# Interface mutations in a minibinder against an RIIa domain-containing protein

The binder covered a largely helical surface of the RIIa domain-containing protein from Rhodosorus marinus, where leucines, other aliphatic side chains and a tryptophan lay among charged residues and beside a loop. The starting design was a helical minibinder of 73 residues that met this surface with its second and third helices.

Target sequence: MEEASAEEDLISEVEAVLRELTKECLRTQPKDMPGFCRSFLAPGSSGSEPDPVRPGLKQRPDDWLEFSTELEQTLKDLTKACLLEKPRDVRNFCYSYFQRRIGNK

Starting binder sequence: SKRREELLEEPFQGKASEGAFAEFLSILLEEIEEMEEEMEGDEEEEEEYERFVNENLSAVSRAMILNIPRELQ

The predicted pose of the binder on its target:
């Protein structure tokens, strides 16, 4: 049905965002995860620097449990918001999502 | 690894999977460390490395997404 096709499109767009956020968080292991995710998703980064494929993922940090728990919770909360709101532009929605979380501080 | 693939099939497919995303990532990173120790860093190896990372992160991300509606019930 049309509803099932729109749901798959939504899921696929959320999957792409989660994939990229997870990859970059593993590479950078940011201390401010919501701020990093907002910056990564920001439209119009003026120096669109293609990262060379050279940088590997960093080794697991000493606080891996805390880091991975925060990452999983962050991505799970973001995913819930996407599935409830069903935005047409998932990337822009995710950017606004993190912008709001930073603003609540 | 067989453990990583099992996480995608059972814990994410409608079973209780507390922390399965984090466990998947832990296993993936161990495998990546082994790959990095053996890599010489030529362009073909780096492309294969990136594809491996992307494919596995896509799989675990989709598994998380599909598991959330069951948690909401």
């Amino acid at each position: 049905m049309e509803e099932a096709s729109a749901e798959e499109d939504l899921i696929s767009e959320v999957e792409a965002v989660l994939r990229e956020l997870t990859k970059e968080c593993l590479r950078t292991q940011p201390k401010d995860m919501p701020g990093f995710c907002r910056s990564f998703l920001a439209p119009g980064s003026s120096g669109s620097e293609p990262d060379p494929v050279r940088p590997g993922l960093k080794q697991r940090p000493d606080d891996w449990l805390e880091f991975s728990t925060e990452l999983e919770q962050t991505l799970k909360d973001l995913t819930k918001a996407c599935l409830l709101e069903k935005p047409r532009d998932v990337r822009n929605f995710c950017y606004s999502y993190f912008q709001r979380r930073i603003g609540n501080k | 690894s067989k453990r990583r693939e099992e996480l995608l099939e059972e814990p994410f497919q409608g079973k209780a999977s507390e922390g399965a995303f984090a466990e998947f990532l832990s296993i993936l990173l161990e495998e990546i460390e082994e790959m990095e120790e053996e890599m010489e860093g030529d362009e073909e190896e780096e492309e294969e490395y990136e594809r491996f990372v992307n494919e596995n992160l896509s799989a675990v991300s989709r598994a998380m997404i599909l598991n959330i509606p069951r948690e909401l019930q």

All structures and effects on binding described here were predicted by computation, and none was measured. A script chose the mutations, all in the binder, and each design was built on and compared with the best one so far, called the baseline.

## Polar contacts and the hydrophobic face of helix 2

Design 1 introduced Ser58Lys in helix 3, where the serine had formed a hydrogen bond with target Arg19. Once the lysine was in the sequence, predicted affinity was lower, and the starting design remained the baseline. Lys58 lay against target Glu15 without the hydrogen bond. Losing that bond and placing a positive charge near an arginine may both have been unfavorable.

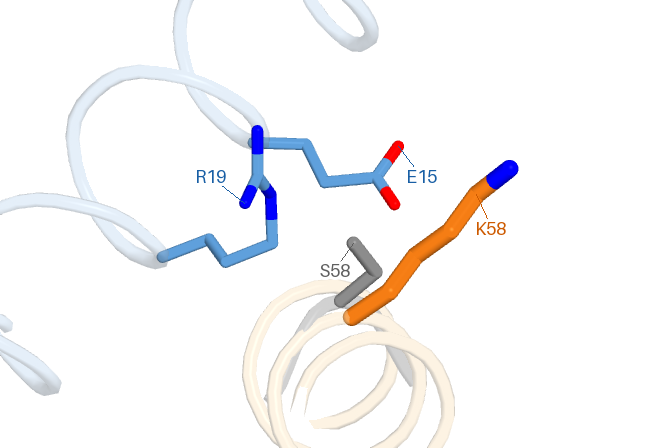
Ser58Lys is shown with target Glu15 and Arg19, with the old side chain in gray, the new one in orange and target residues in blue. Only one of the repeated predictions is pictured each time, with dashes for its possible hydrogen bonds; the text counts only contacts that most of the models share.

Design 2 combined Phe21Met, Leu29Ala and Glu71His. Phe21 had touched target Leu71, Glu72 and Leu75; Leu29 had sat among target Leu26, Leu57, Arg60 and Trp64; and Glu71 had formed a salt bridge with target Lys76. The prediction marked this as probably a far worse binder, and it was discarded. No reliable bound arrangement emerged. Reduced hydrophobic bulk on helix 2 was a plausible cause, although the three effects could not be separated.

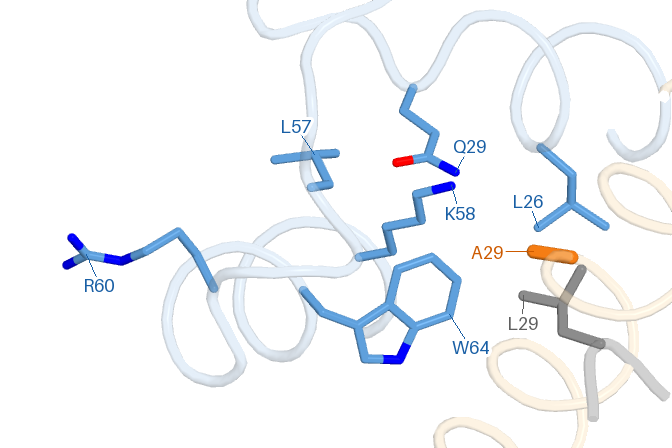
Leu29Ala is shown with target Leu26, Leu57, Arg60 and Trp64.

Design 3 made Glu30Asp, shortening a helix 2 side chain that had paired with target Arg60. Carrying this mutation, the modelled complex appeared about as stable as the baseline, which was kept. Asp30 preserved the salt bridge, suggesting that either length of acidic side chain could serve the arginine.

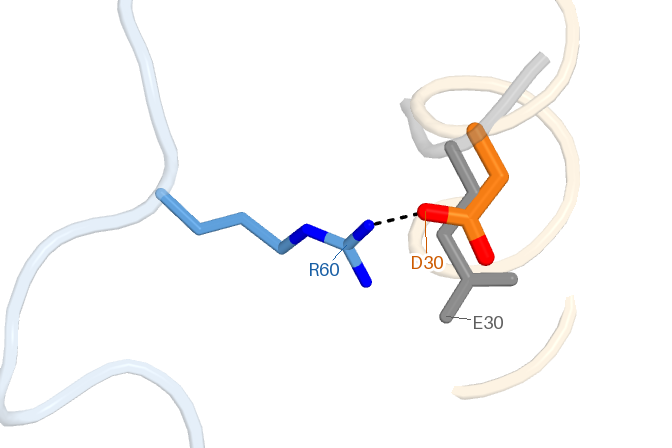
Glu30Asp is shown beside target Arg60.

## Helix 3 and its surroundings

Design 4 carried Asn54Phe, replacing a residue that had hydrogen-bonded to target Lys23. With the phenylalanine in place, predicted affinity was essentially unchanged, and the mutation was not retained. The ring rested against target Arg19, so packing along the arginine may have offset the lost hydrogen bond.

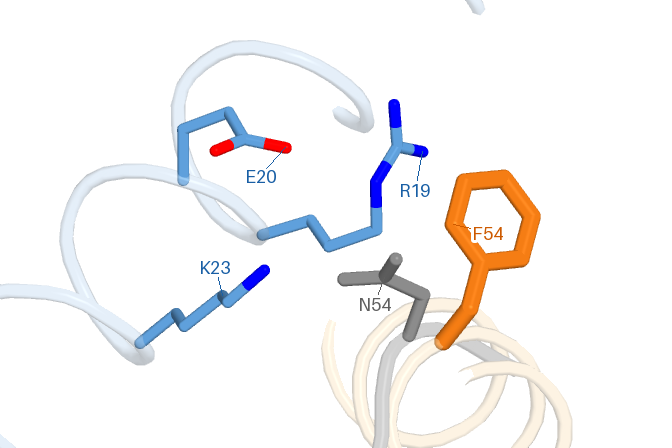
Asn54Phe is shown with target Arg19, Glu20 and Lys23.

Design 5 combined Lys2Arg, Glu30Asp and Pro69Ile. Neither Lys2 in helix 1 nor Pro69 in helix 3 had made a persistent target contact, whereas Glu30 had paired with target Arg60. This was predicted to be a better binder, and it became the baseline with all three mutations.

Ile69 reached target Ile11 and Leu83, and binder Leu72 also gained contact with target Leu83. Arg2 remained unengaged, and Asp30 kept its salt bridge. Isoleucine offers a branched hydrophobic surface and, unlike proline, a backbone amide that can hydrogen-bond within a helix. Pro69Ile was therefore the likeliest contributor, though it was not tested alone.

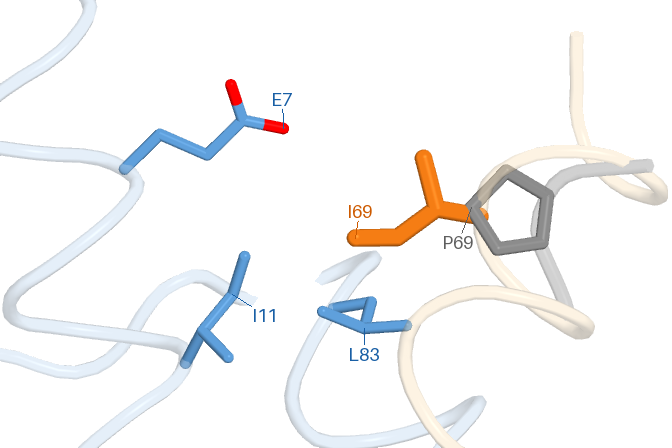
Pro69Ile is shown with target Glu7, Ile11 and Leu83.

Design 6 introduced Leu66Phe at a helix 3 position that had only grazed target Ile11. With this mutation, the computed complex seemed no more or less stable than the baseline, and leucine was kept. Phe66 made fuller contact with that isoleucine, but other contacts came and went, perhaps cancelling any benefit.

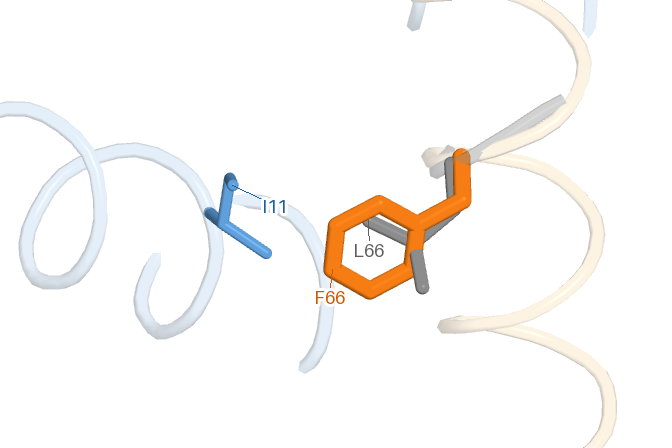
Leu66Phe is shown beside target Ile11.

Design 7 combined Phe21Arg, Leu29Ile and Tyr49Arg. Phe21 had contacted target Thr22, Leu71, Glu72 and Leu75, and Leu29 had occupied the pocket beside target Trp64. Tyr49, in helix 3, had brushed target Gly56 and Leu57. Once these mutations were present, predicted affinity was far lower, and the baseline stood. The binder could not be placed with confidence. A charge at the largely nonpolar site of Phe21 may have been costly, as may the altered branching at position 29.

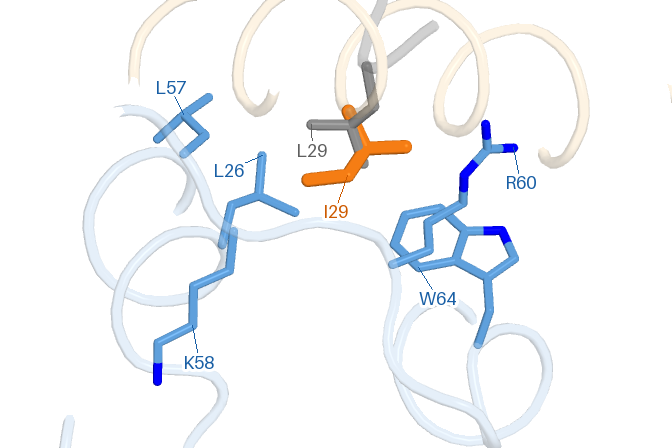
Leu29Ile is overlaid on the baseline pose, with target Leu26, Leu57, Lys58, Arg60 and Trp64.

Design 8 made Ile68Val in helix 3, where isoleucine had lain against target Lys76, Thr79, Lys80 and Leu83. The computation indicated a probably neutral change, which was not adopted. Val68 lost contact with target Lys76 but kept the other partners, so the smaller side chain apparently covered enough of this patch.

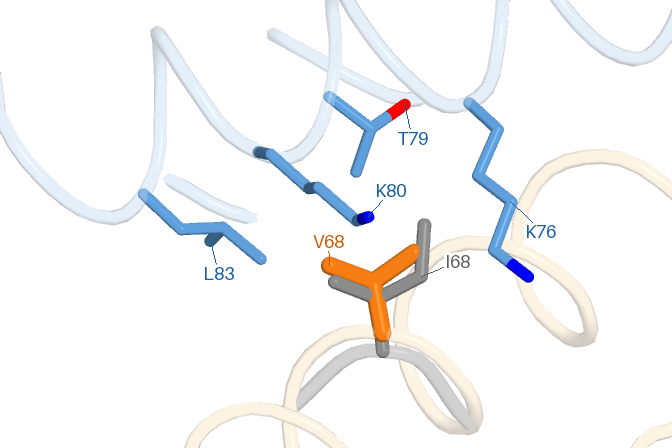
Ile68Val is shown with target Lys76, Thr79, Lys80 and Leu83.

## Helix 1 and the two contact helices

Design 9 introduced Pro11Leu in helix 1, where the proline had no lasting contact with the target. Carrying Pro11Leu, the modelled complex appeared more stable than the baseline, and this design took its place. Leu11 did not engage the target either. Binder Leu72 gained target Lys80 and Leu84, while binder Phe21 lost target Thr22, Leu71 and Leu75. These shifts did not clearly explain the result; replacing a proline may have steadied the binder's own helix.

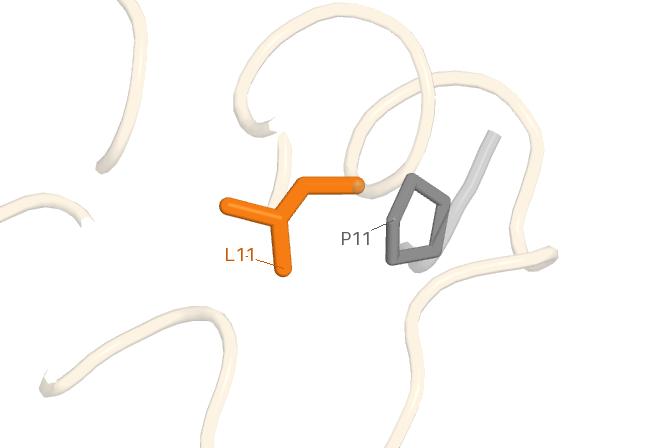
Pro11Leu is shown with no target residue near enough to be drawn.

Design 10 combined Leu29Glu, Glu36Tyr and Ile65Met. Leu29 had filled its pocket, Glu36 had lacked a regular partner, and Ile65 had nestled among target Ile11, Val14, Glu15, Leu18, Thr79 and Leu83. With these mutations in the sequence, expected affinity fell sharply, and none was kept. Glu29 retained only target Leu57, Met65 lost target Leu83, and Tyr36 reached target Arg54. A carboxylate probably suited the mostly hydrophobic pocket poorly, although the other mutations may have contributed.

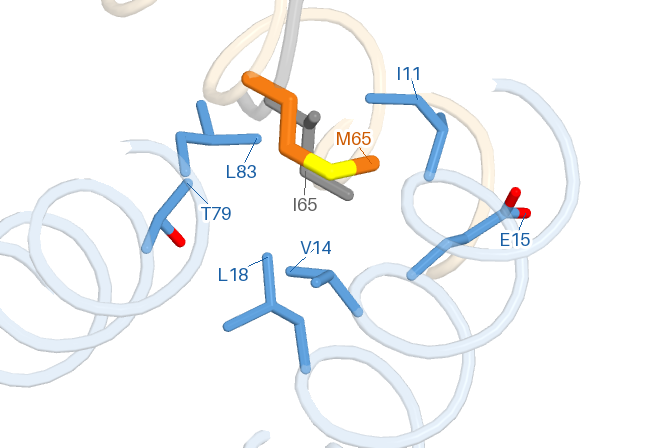
Ile65Met is shown with target Ile11, Val14, Glu15, Leu18, Thr79 and Leu83.

Design 11 carried Ala22Met, Glu33Lys and Arg62Ile. Ala22 had lightly touched target Trp64 and Ser68, and Glu33 had skimmed target Lys58. Arg62 had formed salt bridges with target Glu8 and Glu15 and a hydrogen bond with target Ser12. The prediction pointed to a much worse binder, which was set aside. Met22 met target Leu65 and Ser68, and Lys33 hydrogen-bonded to target Gln59, but Ile62 merely rested on target Glu15. Loss of the arginine's polar network was the most evident candidate cause.

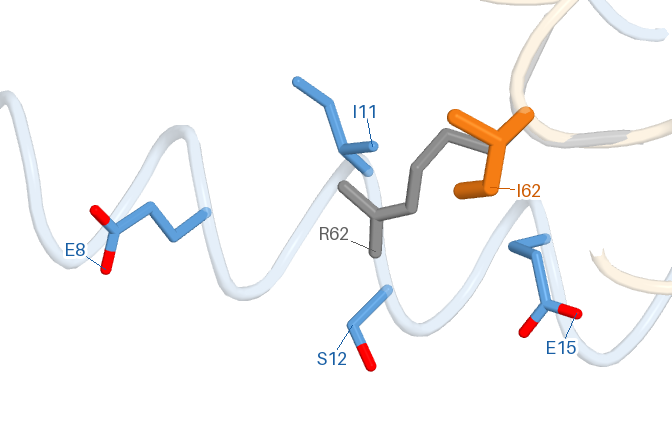
Arg62Ile is shown with target Glu8, Ile11, Ser12 and Glu15.

Design 12 combined Ala22Val, Asn54Gln and Ile68Val. Ala22 had sat at the fringe of target Trp64 and Ser68, Asn54 had touched target Arg19 and hydrogen-bonded to target Lys23, and Ile68 had spanned the patch from target Lys76 to Leu83. Bearing these mutations, the predicted complex appeared less stable than the baseline, which was retained. Val22 contacted target Ser68, Gln54 moved its hydrogen bond to target Arg19, and Val68 again lost target Lys76. Since Ile68Val had been neutral on an earlier baseline, the other mutations or the combination were more likely responsible.

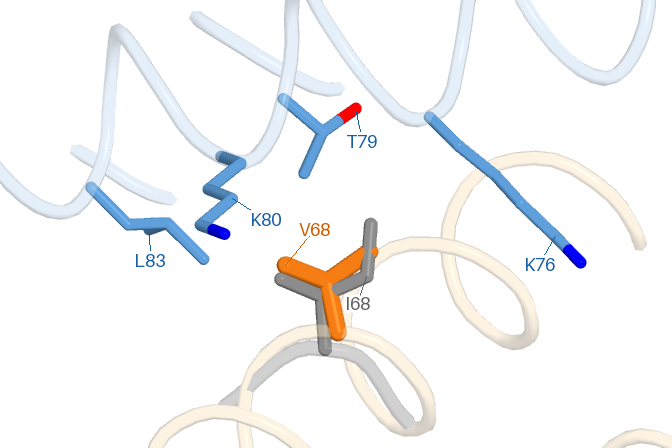
Ile68Val is shown among target Lys76, Thr79, Lys80 and Leu83.

Design 13 introduced Phe21Ala, Glu33Lys and Leu57Lys. In this baseline Phe21 had rested on target Glu72, Glu33 had grazed target Lys58, and binder Leu57 had lain along target Lys23. Once all three were in place, computed affinity was far lower, and the design was dropped. No dependable pose was available to explain the loss. Removing the aromatic ring, or setting a lysine near target Arg19 and Lys23, could have disrupted docking.

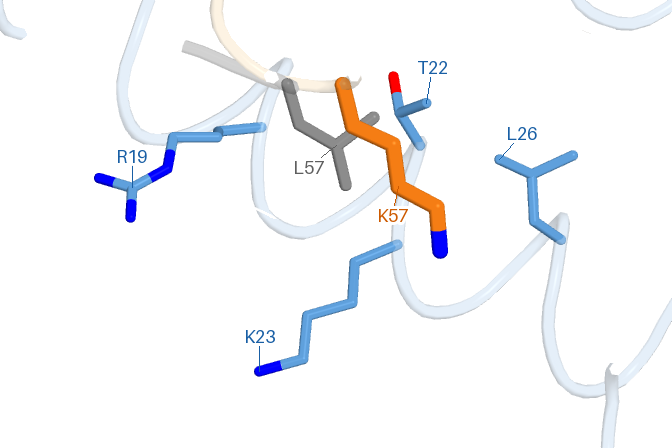
Binder Leu57Lys is shown with target Arg19, Thr22, Lys23 and Leu26.

## Positions facing target Arg60, Leu75 and Leu18

Design 14 made Ile27Leu in helix 2, where isoleucine had only marginal contact with target Arg60. The change was predicted to be probably neutral and was not carried forward. Leu27 was equally peripheral, which suggested that the interface depended little on branching here.

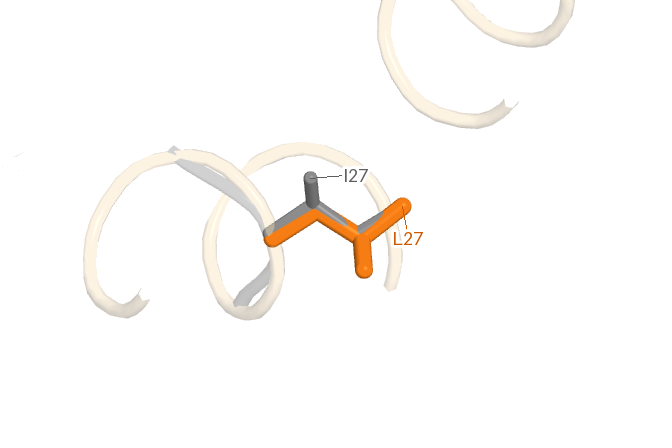
Ile27Leu is shown with no target residue within drawing distance.

Design 15 introduced Met64Ile in helix 3, replacing a side chain that had leaned on target Leu75 and Lys76. Carrying isoleucine, the modelled complex appeared about as stable as the baseline, so methionine stayed. Ile64 kept both partners, consistent with a site that accepted either hydrophobic shape.

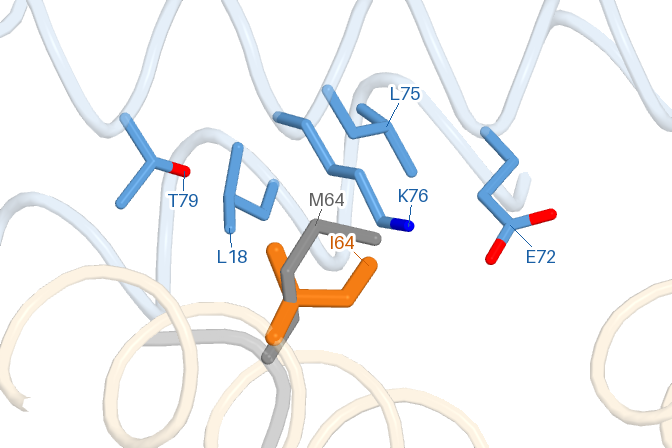
Met64Ile is shown with target Leu18, Glu72, Leu75, Lys76 and Thr79.

Design 16 carried Ser61Ala, where the serine had sat against target Glu15 and Leu18. Once alanine was in the sequence, predicted affinity was about the same, and the baseline did not change. Ala61 touched the same residues, so the hydroxyl seemed dispensable.

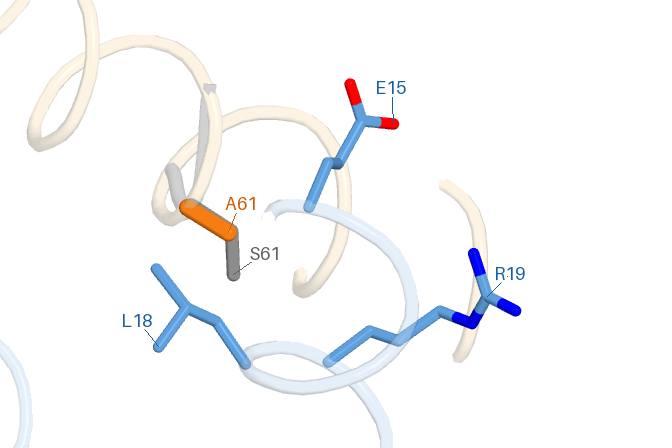
Ser61Ala is shown with target Glu15, Leu18 and Arg19.

## The target Trp64 pocket and the helix 3 surface

Design 17 combined Ser26Ile, Leu29Phe and Ser58Ala. Ser26 had hydrogen-bonded to target Arg60 and touched target Trp64, next to the pocket holding binder Leu29. Ser58 had contacted target Glu15 and hydrogen-bonded to target Arg19. The computation marked this as probably a far poorer binder, and it was not kept. Ile26 retained only target Trp64, Phe29 lost target Leu26, and Ala58 scarcely reached its former partners. The missing hydrogen bonds and an ill-fitting ring were both plausible causes.

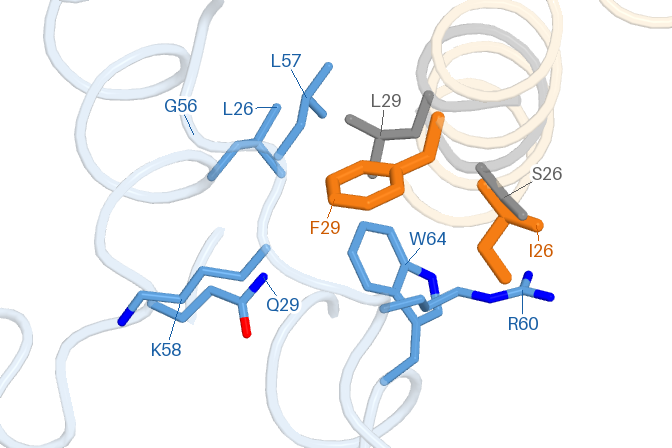
Leu29Phe and Ser26Ile are shown with target Leu26, Leu57, Arg60 and Trp64.

Design 18 introduced Asp30Tyr, Ile68Lys and Leu72Ile. Asp30 had paired with target Arg60, Ile68 had covered target Lys76, Thr79, Lys80 and Leu83, and Leu72 had met target Lys80, Leu83 and Leu84. With these mutations, the modelled complex appeared much less stable than the baseline, which stood. Tyr30 found no consistent partner, Lys68 kept only target Lys76 and Thr79, and Ile72 lost target Lys80. The decline may have reflected the broken salt bridge and a positive charge placed between target lysines.

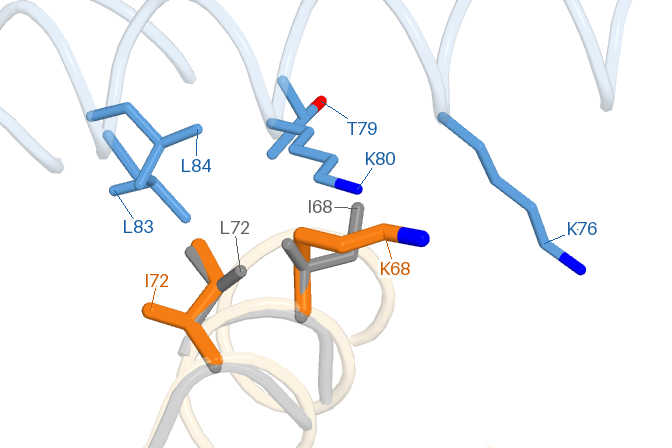
Ile68Lys and Leu72Ile are shown with target Lys76, Thr79, Lys80, Leu83 and Leu84.

Design 19 combined Leu29Lys, Ser58Val and Arg62Phe. Leu29 had occupied its pocket, Ser58 had hydrogen-bonded to target Arg19, and Arg62 had engaged target Glu8, Ser12 and Glu15. Once these mutations were made, predicted affinity was far lower, and they were discarded. Lys29 touched only target Trp64. Val58 lay against target Glu15 and Arg19, and Phe62 against target Ile11 and Glu15, neither making polar bonds. Charge at a hydrophobic site and nonpolar groups at polar sites probably mismatched the surface.

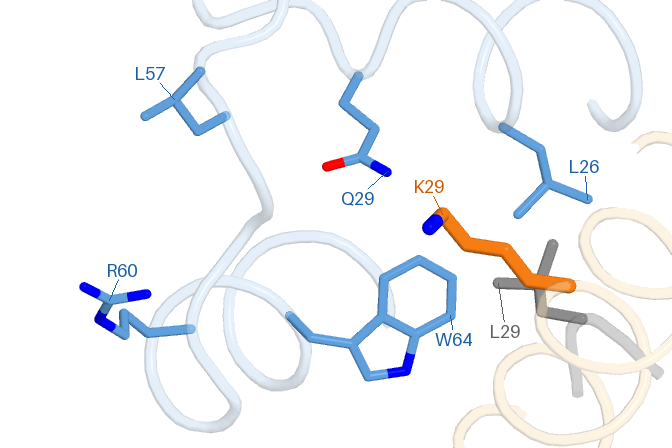
Leu29Lys is shown with target Leu26, Gln29, Leu57, Arg60 and Trp64.

## The interface as a whole

The best design overall was design 9, which carried Lys2Arg, Pro11Leu, Glu30Asp and Pro69Ile and was predicted to bind far better than the starting design.

Final binder sequence: SRRREELLEELFQGKASEGAFAEFLSILLDEIEEMEEEMEGDEEEEEEYERFVNENLSAVSRAMILNIIRELQ

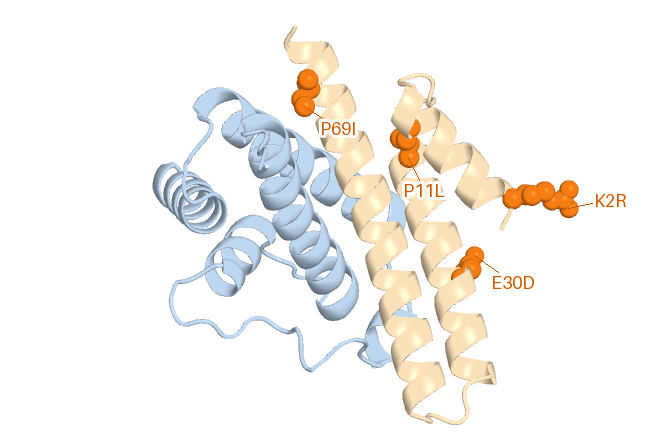
The whole final complex is shown with the target in pale blue, the binder in pale orange and the side chains that differ from the start as orange spheres.

On helix 2, the predictions favored leucine at position 29, in the pocket formed by target Leu26, Leu57, Arg60 and Trp64, with binder Phe21 and Leu25 nearby. Target Arg60 was served by a hydrogen-bonding serine at binder position 26 and either acidic residue at 30.

On helix 3, they favored hydrophobic side chains at 64, 65, 68, 69 and 72, covering the surface around target Ile11, Leu18, Leu75 and Leu83, and leucine at 57 against target Lys23. The preferred polar partners were binder Arg62 for target Glu8, Ser12 and Glu15, and binder Ser58 for target Arg19. Both predicted gains involved replacing a helical proline with an aliphatic residue, once without any steady target contact. The single mutations tried at binder positions 27, 54, 61, 64, 66 and 68 were tolerated without benefit.

The predictions disfavored designs that placed charge at binder positions 21, 29, 57 or 68, reshaped binder Leu29, or removed the polar bonds at 26, 30, 58 or 62. Apart from Ser58Lys, that evidence came from combined mutations, so it supported the overall pattern more firmly than the role of any one residue.